# Mutating a nanobody against a Hymenobacter single-stranded DNA-binding protein

The target, single-stranded DNA-binding protein from Hymenobacter: MHQLILTGFLGKDAQVRDAQGAKAIGFSVAVNETFKKAGEKVEQTTWYDCTIWRKEGQTGIAEYLKEGQQVMIQGRPKPGGYKNAQGEFVPTIEVRVTSIELLGRKAGTKAETEKAGAFTEDDDNDLPF

The starting nanobody, numbered sequentially like the target: DVQLVESGGGLVQPGGSLRLSCAASGRTLSDYDTGWFRQAPGKAREFVVAIKKDGGTEDAVSLEGRFTISRDNAKNTVYLQINSLRPEDTAVYYCASAEQDFPNWGVFERGAQYWGQGTLVTVSS

In silico complex, binder last:
Amino acid sequence: MHQLILTGFLGKDAQVRDAQGAKAIGFSVAVNETFKKAGEKVEQTTWYDCTIWRKEGQTGIAEYLKEGQQVMIQGRPKPGGYKNAQGEFVPTIEVRVTSIELLGRKAGTKAETEKAGAFTEDDDNDLPF
Amino acid sequence: DVQLVESGGGLVQPGGSLRLSCAASGRTLSDYDTGWFRQAPGKAREFVVAIKKDGGTEDAVSLEGRFTISRDNAKNTVYLQINSLRPEDTAVYYCASAEQDFPNWGVFERGAQYWGQGTLVTVSS
Repeated sequence: MHQLILTGFLGKDAQVRDAQGAKAIGFSVAVNETFKKAGEKVEQTTWYDCTIWRKEGQTGIAEYLKEGQQVMIQGRPKPGGYKNAQGEFVPTIEVRVTSIELLGRKAGTKAETEKAGAFTEDDDNDLPF
Repeated sequence: DVQLVESGGGLVQPGGSLRLSCAASGRTLSDYDTGWFRQAPGKAREFVVAIKKDGGTEDAVSLEGRFTISRDNAKNTVYLQINSLRPEDTAVYYCASAEQDFPNWGVFERGAQYWGQGTLVTVSS
């Protein structure tokens, strides 16, 4: 088993793309950590490049994946990277999402509560059929 | 070593059509993934449509199929056909290319090596 679990915040709105019939929801999640070093408060952010693969008509969660939305993600991590315009290697952490849950919502309307629960997702888990 | 120049922007009426061009010099665009992005005034830049090295295309679902990409290898040019133009399509349109594969077009946007200067499309009556 190769599984990552994190909570964090979207850096910008998720994007839904059509990849020759398959739908992909792409977004980045920031995980912030605060600790002290030599008496000074230090903040560190780790970014995860997440992708949710969905079938036609099953991308409804994306309208809730807006900048600043807190989520809990489970998925398969994969190291990656690219060479930026300055020629520097930028390491990345890619995540193929198998489960996503919206967080940070107060107890509110039933629609908000149901949306949070309704987006816990199994149809892209790591186990083959 | 790729230089990209967009052209074809202008003022159009709602419901009209427009074709933008992204002409490349240096290396052949068929060796690169090429994407179109746009930035409306006061908004973040967003992915529109892309064509991969192998000729496969991917588009933003929110644009409802109104944006079509093609590549002419003989002219080393990528085209963006925009149909059924709406006022919200008003933006500067950029083309970008990268030789590397990326997991999604947001990461492509961060890592693409070559960008054009942009061409303005204005949709108003």

All structures and binding effects here are computed, not measured.

## G106L

Q: Is the G106L variant expected to keep, gain or lose binding?

A: It is likely to gain binding. Glycine at this CDR3 position makes no lasting contact, whereas leucine rests against the target's Q15. The added hydrophobic side chain probably covers surface that glycine leaves bare. This variant becomes the current lead.

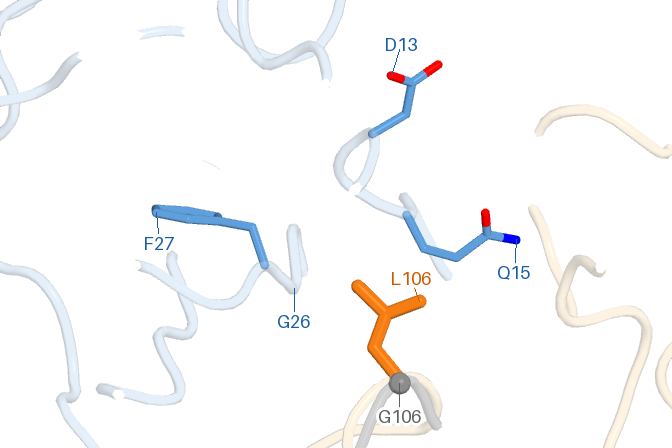
G106L near target D13, Q15, G26 and F27, with the old residue gray, the new one orange and the target's residues blue. Throughout, dashed lines are the polar contacts of just the one model drawn; some don't hold up in repeat predictions, and the text doesn't count them.

## R110G

Q: Does R110G push predicted affinity up or down?

A: Sharply down. In CDR3, R110 forms a salt bridge with target D49 and hydrogen bonds to S28 and Y82. Glycine can supply none of these, and the variant has no reliable modelled position on the target. The current lead stays.

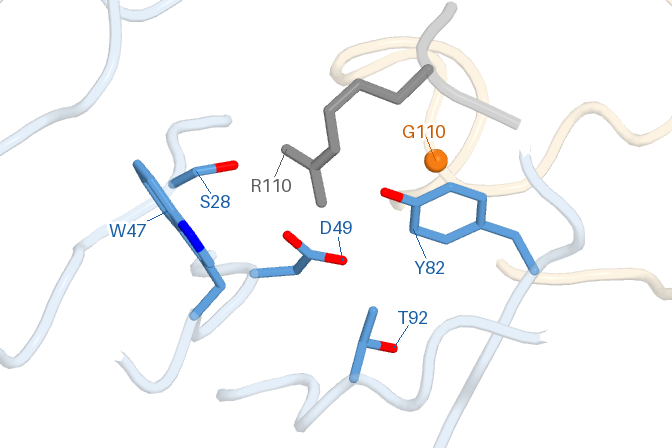
R110G beside target S28, W47, D49, Y82 and T92.

## D59S+W105P

Q: How does predicted affinity change with D59S+W105P?

A: It rises. In CDR2, serine keeps the backbone hydrogen bond to target D18 while removing a negative charge that presumably repels it. In CDR3, proline sits against target R17, which tryptophan only grazes. The binder's F47 and E58 also close in on R17, although its V61 and V107 lose contact with target D18 and Y82, respectively.

Either mutation could explain the gain, and both join the current lead.

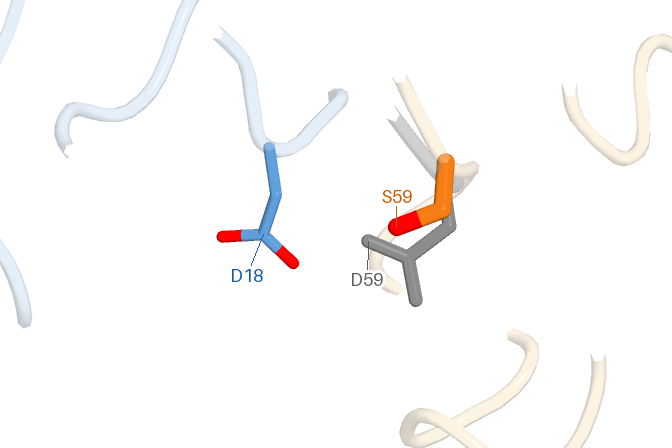
D59S next to target D18.

## P105F

Q: What's the predicted verdict on P105F?

A: Unfavourable, with much weaker binding. Phenylalanine leans on target Q15 instead of R17. Proline's compact ring may fit R17 better, and its restricted backbone may help hold CDR3 in shape. The current lead keeps P105.

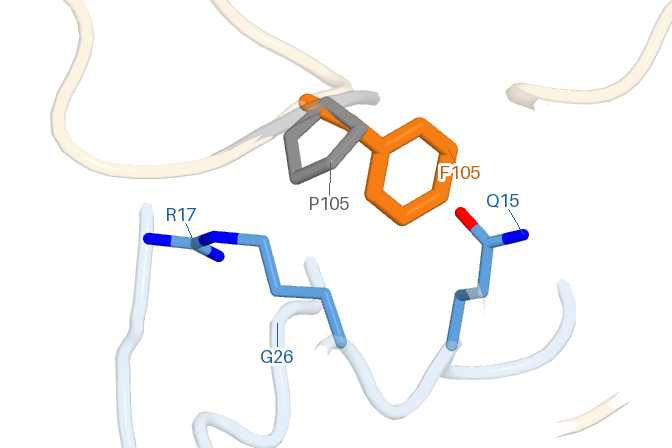
P105F among target Q15, R17 and G26.

## T57V

Q: Does T57V improve predicted binding?

A: No, it's roughly neutral. Threonine and valine are similar in shape, and at this CDR2 position both just brush target D18 and A19. The hydroxyl seems to matter little at the edge of the interface. The mutation is not carried forward.

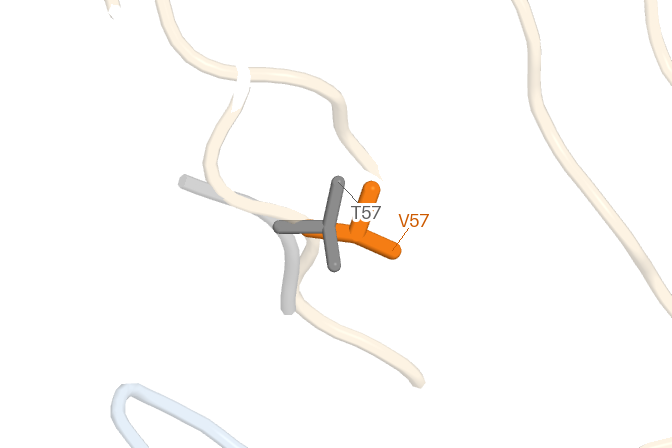
T57V, with no target residue close enough to be drawn.

## E58G+L106K

Q: Should we expect E58G+L106K to keep, gain or lose binding?

A: It is likely to lose a great deal, and no dependable bound arrangement emerges. In the current lead, E58 of CDR2 lies against target R17 and A19 and forms a salt bridge with R17, while L106 touches target Q15 and F27.

Glycine removes the charge pair, and lysine brings a charge to a spot that seems to suit a hydrocarbon. The blame can't be divided from this variant, and neither mutation is kept.

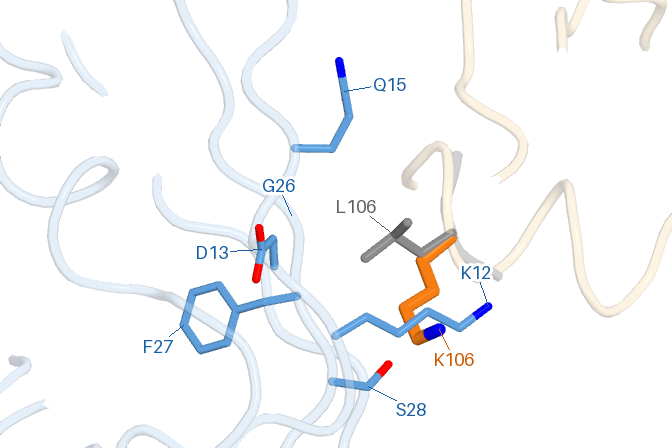
L106K laid onto the earlier design's pose, with target K12, D13, Q15, G26, F27 and S28.

## R110I

Q: Which way does R110I move predicted affinity?

A: Far down. Isoleucine touches target Y82 but can form neither arginine's hydrogen bond to it nor the salt bridge with D49. The binder's N104 also loses its hydrogen bond to the backbone of target C50.

Since glycine fares badly too, this position probably needs arginine's charged, hydrogen-bonding tip, and hydrophobic bulk is no substitute. R110 stays.

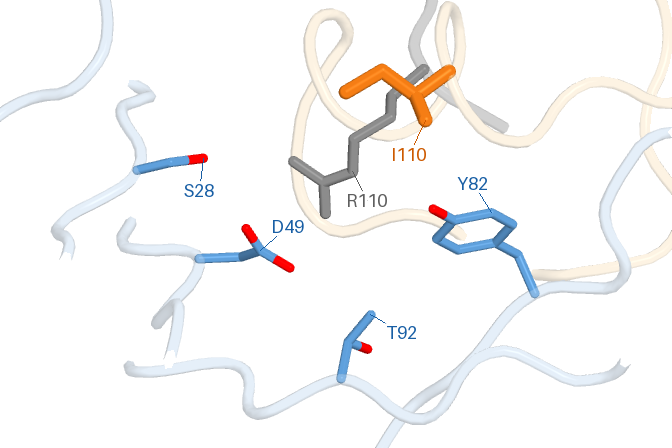
R110I beside target S28, D49, Y82 and T92.

## V107I

Q: What happens to predicted affinity with V107I?

A: It falls steeply. Both side chains at this CDR3 position lie against target D49, and the contacts alone hardly explain so large a drop. The binder's N104 does lose touch with target G26, so the extra carbon may crowd the loop. The mutation is dropped.

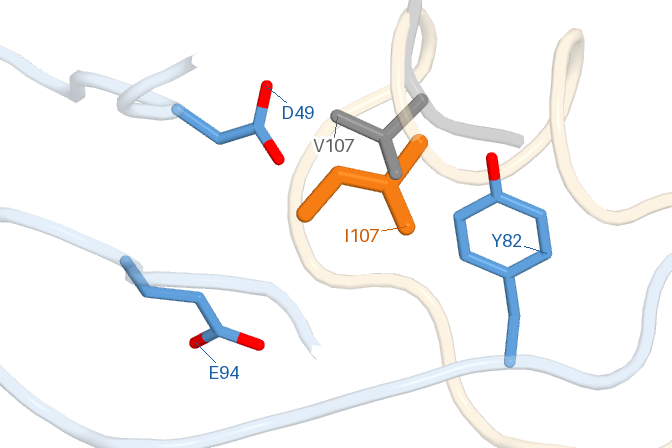
V107I near target D49, Y82 and E94.

## L106G

Q: What's the computed verdict on L106G?

A: Unfavourable, with far weaker binding. Returning to glycine gives up leucine's contacts with target Q15 and F27. The losses spread: the binder's F47 leaves Q15, and its N104 parts from target G26 and the C50 backbone. Leucine appears to support its neighbours as well as making its own contacts, and it stays in the current lead.

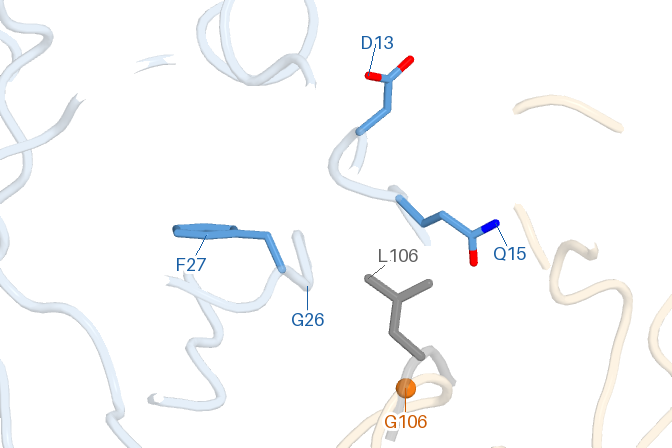
L106G with target D13, Q15, G26 and F27.

## V107P

Q: Is V107P predicted to improve binding?

A: No, it makes binding much worse. Proline only skims target D49, and the nanobody shifts on the target. The binder's P103 loses its backbone hydrogen bond to target R17, and E58 no longer nestles against that arginine. The backbone restriction tolerated at position 105 may distort the loop here. The current lead is unchanged.

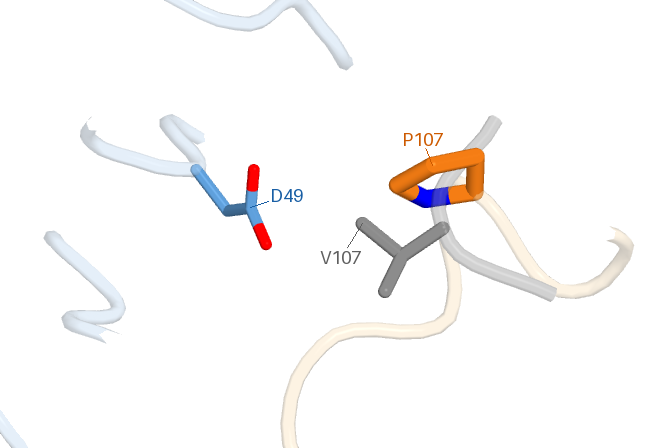
V107P next to target D49.

## V107A

Q: Is the V107A variant expected to hold, gain or lose binding?

A: It is likely to gain. Alanine still reaches target D49, and the loop adjusts around it. The binder's N104 adds a hydrogen bond to the backbone of target F27, Q100 trades contact with target Y82 for a hydrogen bond to the G81 backbone, and R110 settles against Y82.

Given the isoleucine and proline results, a small side chain on an ordinary backbone plausibly lets CDR3 seat best. V107A joins the current lead.

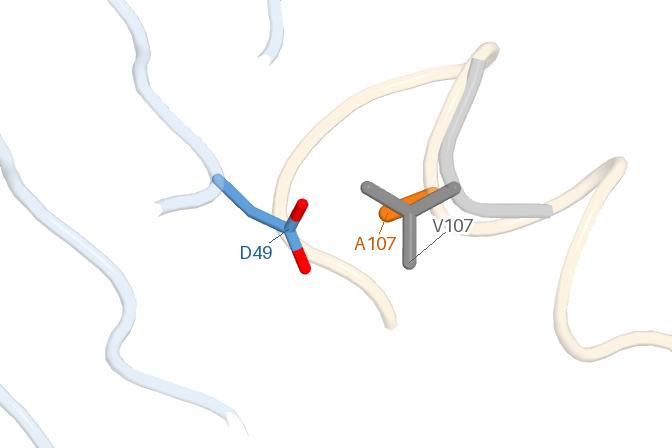
V107A next to target D49.

## L106I

Q: Does L106I send predicted affinity up or down?

A: Neither direction, it seems. Leucine presses against target F27, whereas isoleucine lightly touches D13 to Q15 and G26 to S28. Hydrophobic bulk of this size may matter more than its exact branching. The current lead retains leucine.

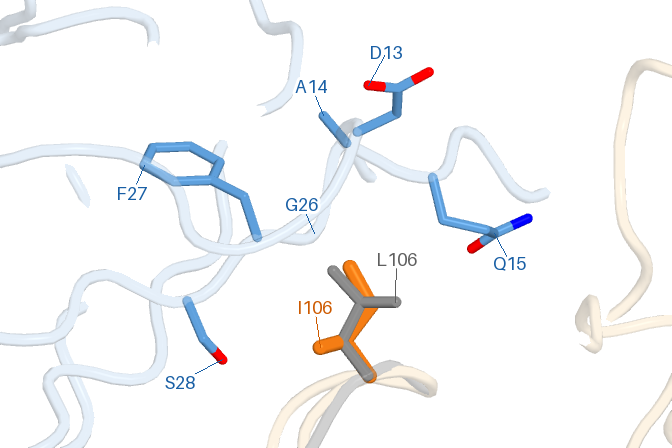
L106I among target D13, A14, Q15, G26, F27 and S28.

## P105V

Q: How does predicted affinity respond to P105V?

A: It falls. Like phenylalanine, valine contacts target Q15 in place of R17. Because valine is close to proline in size, the ring's shape or backbone restraint probably counts for more than smallness alone. P105 stays.

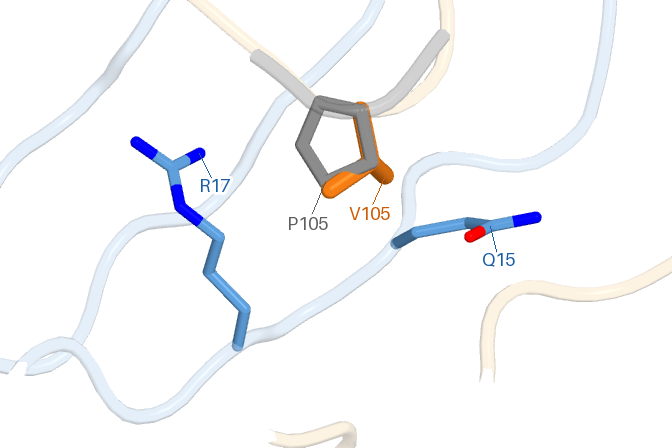
P105V near target Q15 and R17.

## E58N

Q: What's the modelled verdict on E58N?

A: Unfavourable, with much weaker binding and no trustworthy placement on the target. Asparagine is shorter than glutamate and uncharged, so it cannot form the salt bridge with target R17 and may not reproduce the contact with A19. This suggests that losing E58 could by itself account for the E58G+L106K result. The mutation is set aside.

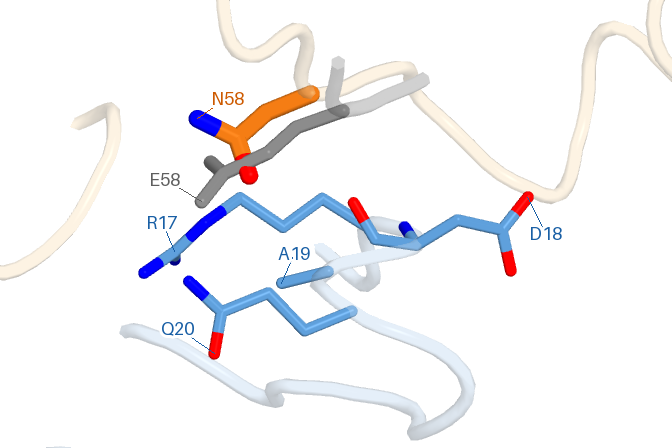
E58N with target R17, D18, A19 and Q20.

## S59Y+G111V

Q: Does S59Y+G111V improve computed binding?

A: No, it makes binding far worse. Tyrosine preserves the backbone hydrogen bond to target D18, and valine in CDR3 presses on target Y82, which glycine scarcely reaches. Meanwhile the binder's F102 loses Y82, and Q100 returns to that ring at the cost of its hydrogen bond to target G81.

Valine may be crowding its neighbours, but tyrosine's bulk could also be responsible. Neither mutation is kept.

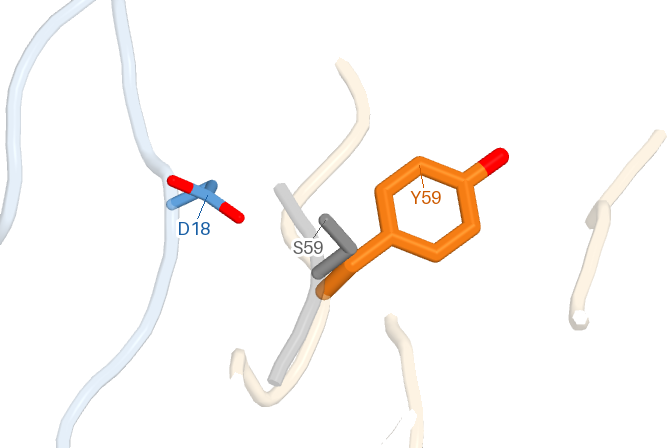
S59Y next to target D18.

## The resulting design

The best design carries D59S+W105P+G106L+V107A. It has a confidently modelled interface and is predicted to bind far better than the starting nanobody.

Its sequence: DVQLVESGGGLVQPGGSLRLSCAASGRTLSDYDTGWFRQAPGKAREFVVAIKKDGGTESAVSLEGRFTISRDNAKNTVYLQINSLRPEDTAVYYCASAEQDFPNPLAFERGAQYWGQGTLVTVSS

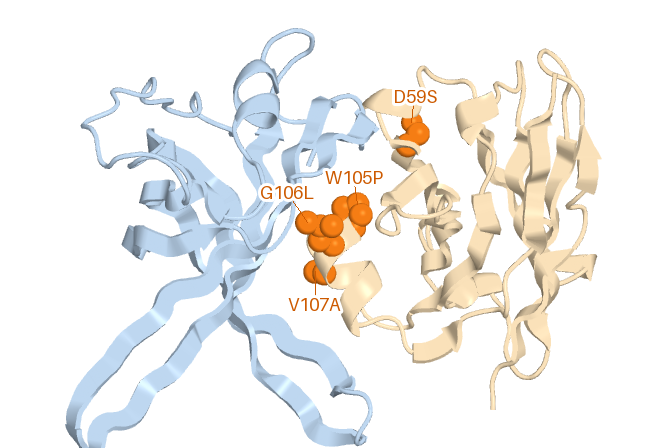
The whole final complex, with the target pale blue, the binder pale orange and the side chains that differ from the start as orange spheres.

## What this target wants

The predictions favour two charge pairs across a site made mostly of strands: the binder's E58 with target R17, and its R110 with target D49. Every variant that replaces either binder residue fares far worse.

In CDR3, they favour proline at 105 against target R17, a medium-sized hydrophobic residue such as leucine or isoleucine at 106 near target F27, and alanine at 107 against target D49. In CDR2, small, neutral serine appears to suit position 59 beside target D18, though it is never tested alone. Position 57 accepts threonine or valine.

The binder's S59, V61, P103, N104 and Q100 add hydrogen bonds involving backbone atoms, while F47 lies against target Q15 and R17, and F102 against target Y82.

Beyond protecting the salt bridges, the predictions argue against phenylalanine or valine at 105, glycine at 106, isoleucine or proline at 107, and the bulky S59Y+G111V pair. A new contact is no guarantee of better predicted binding, particularly when it comes at the expense of a neighbour's.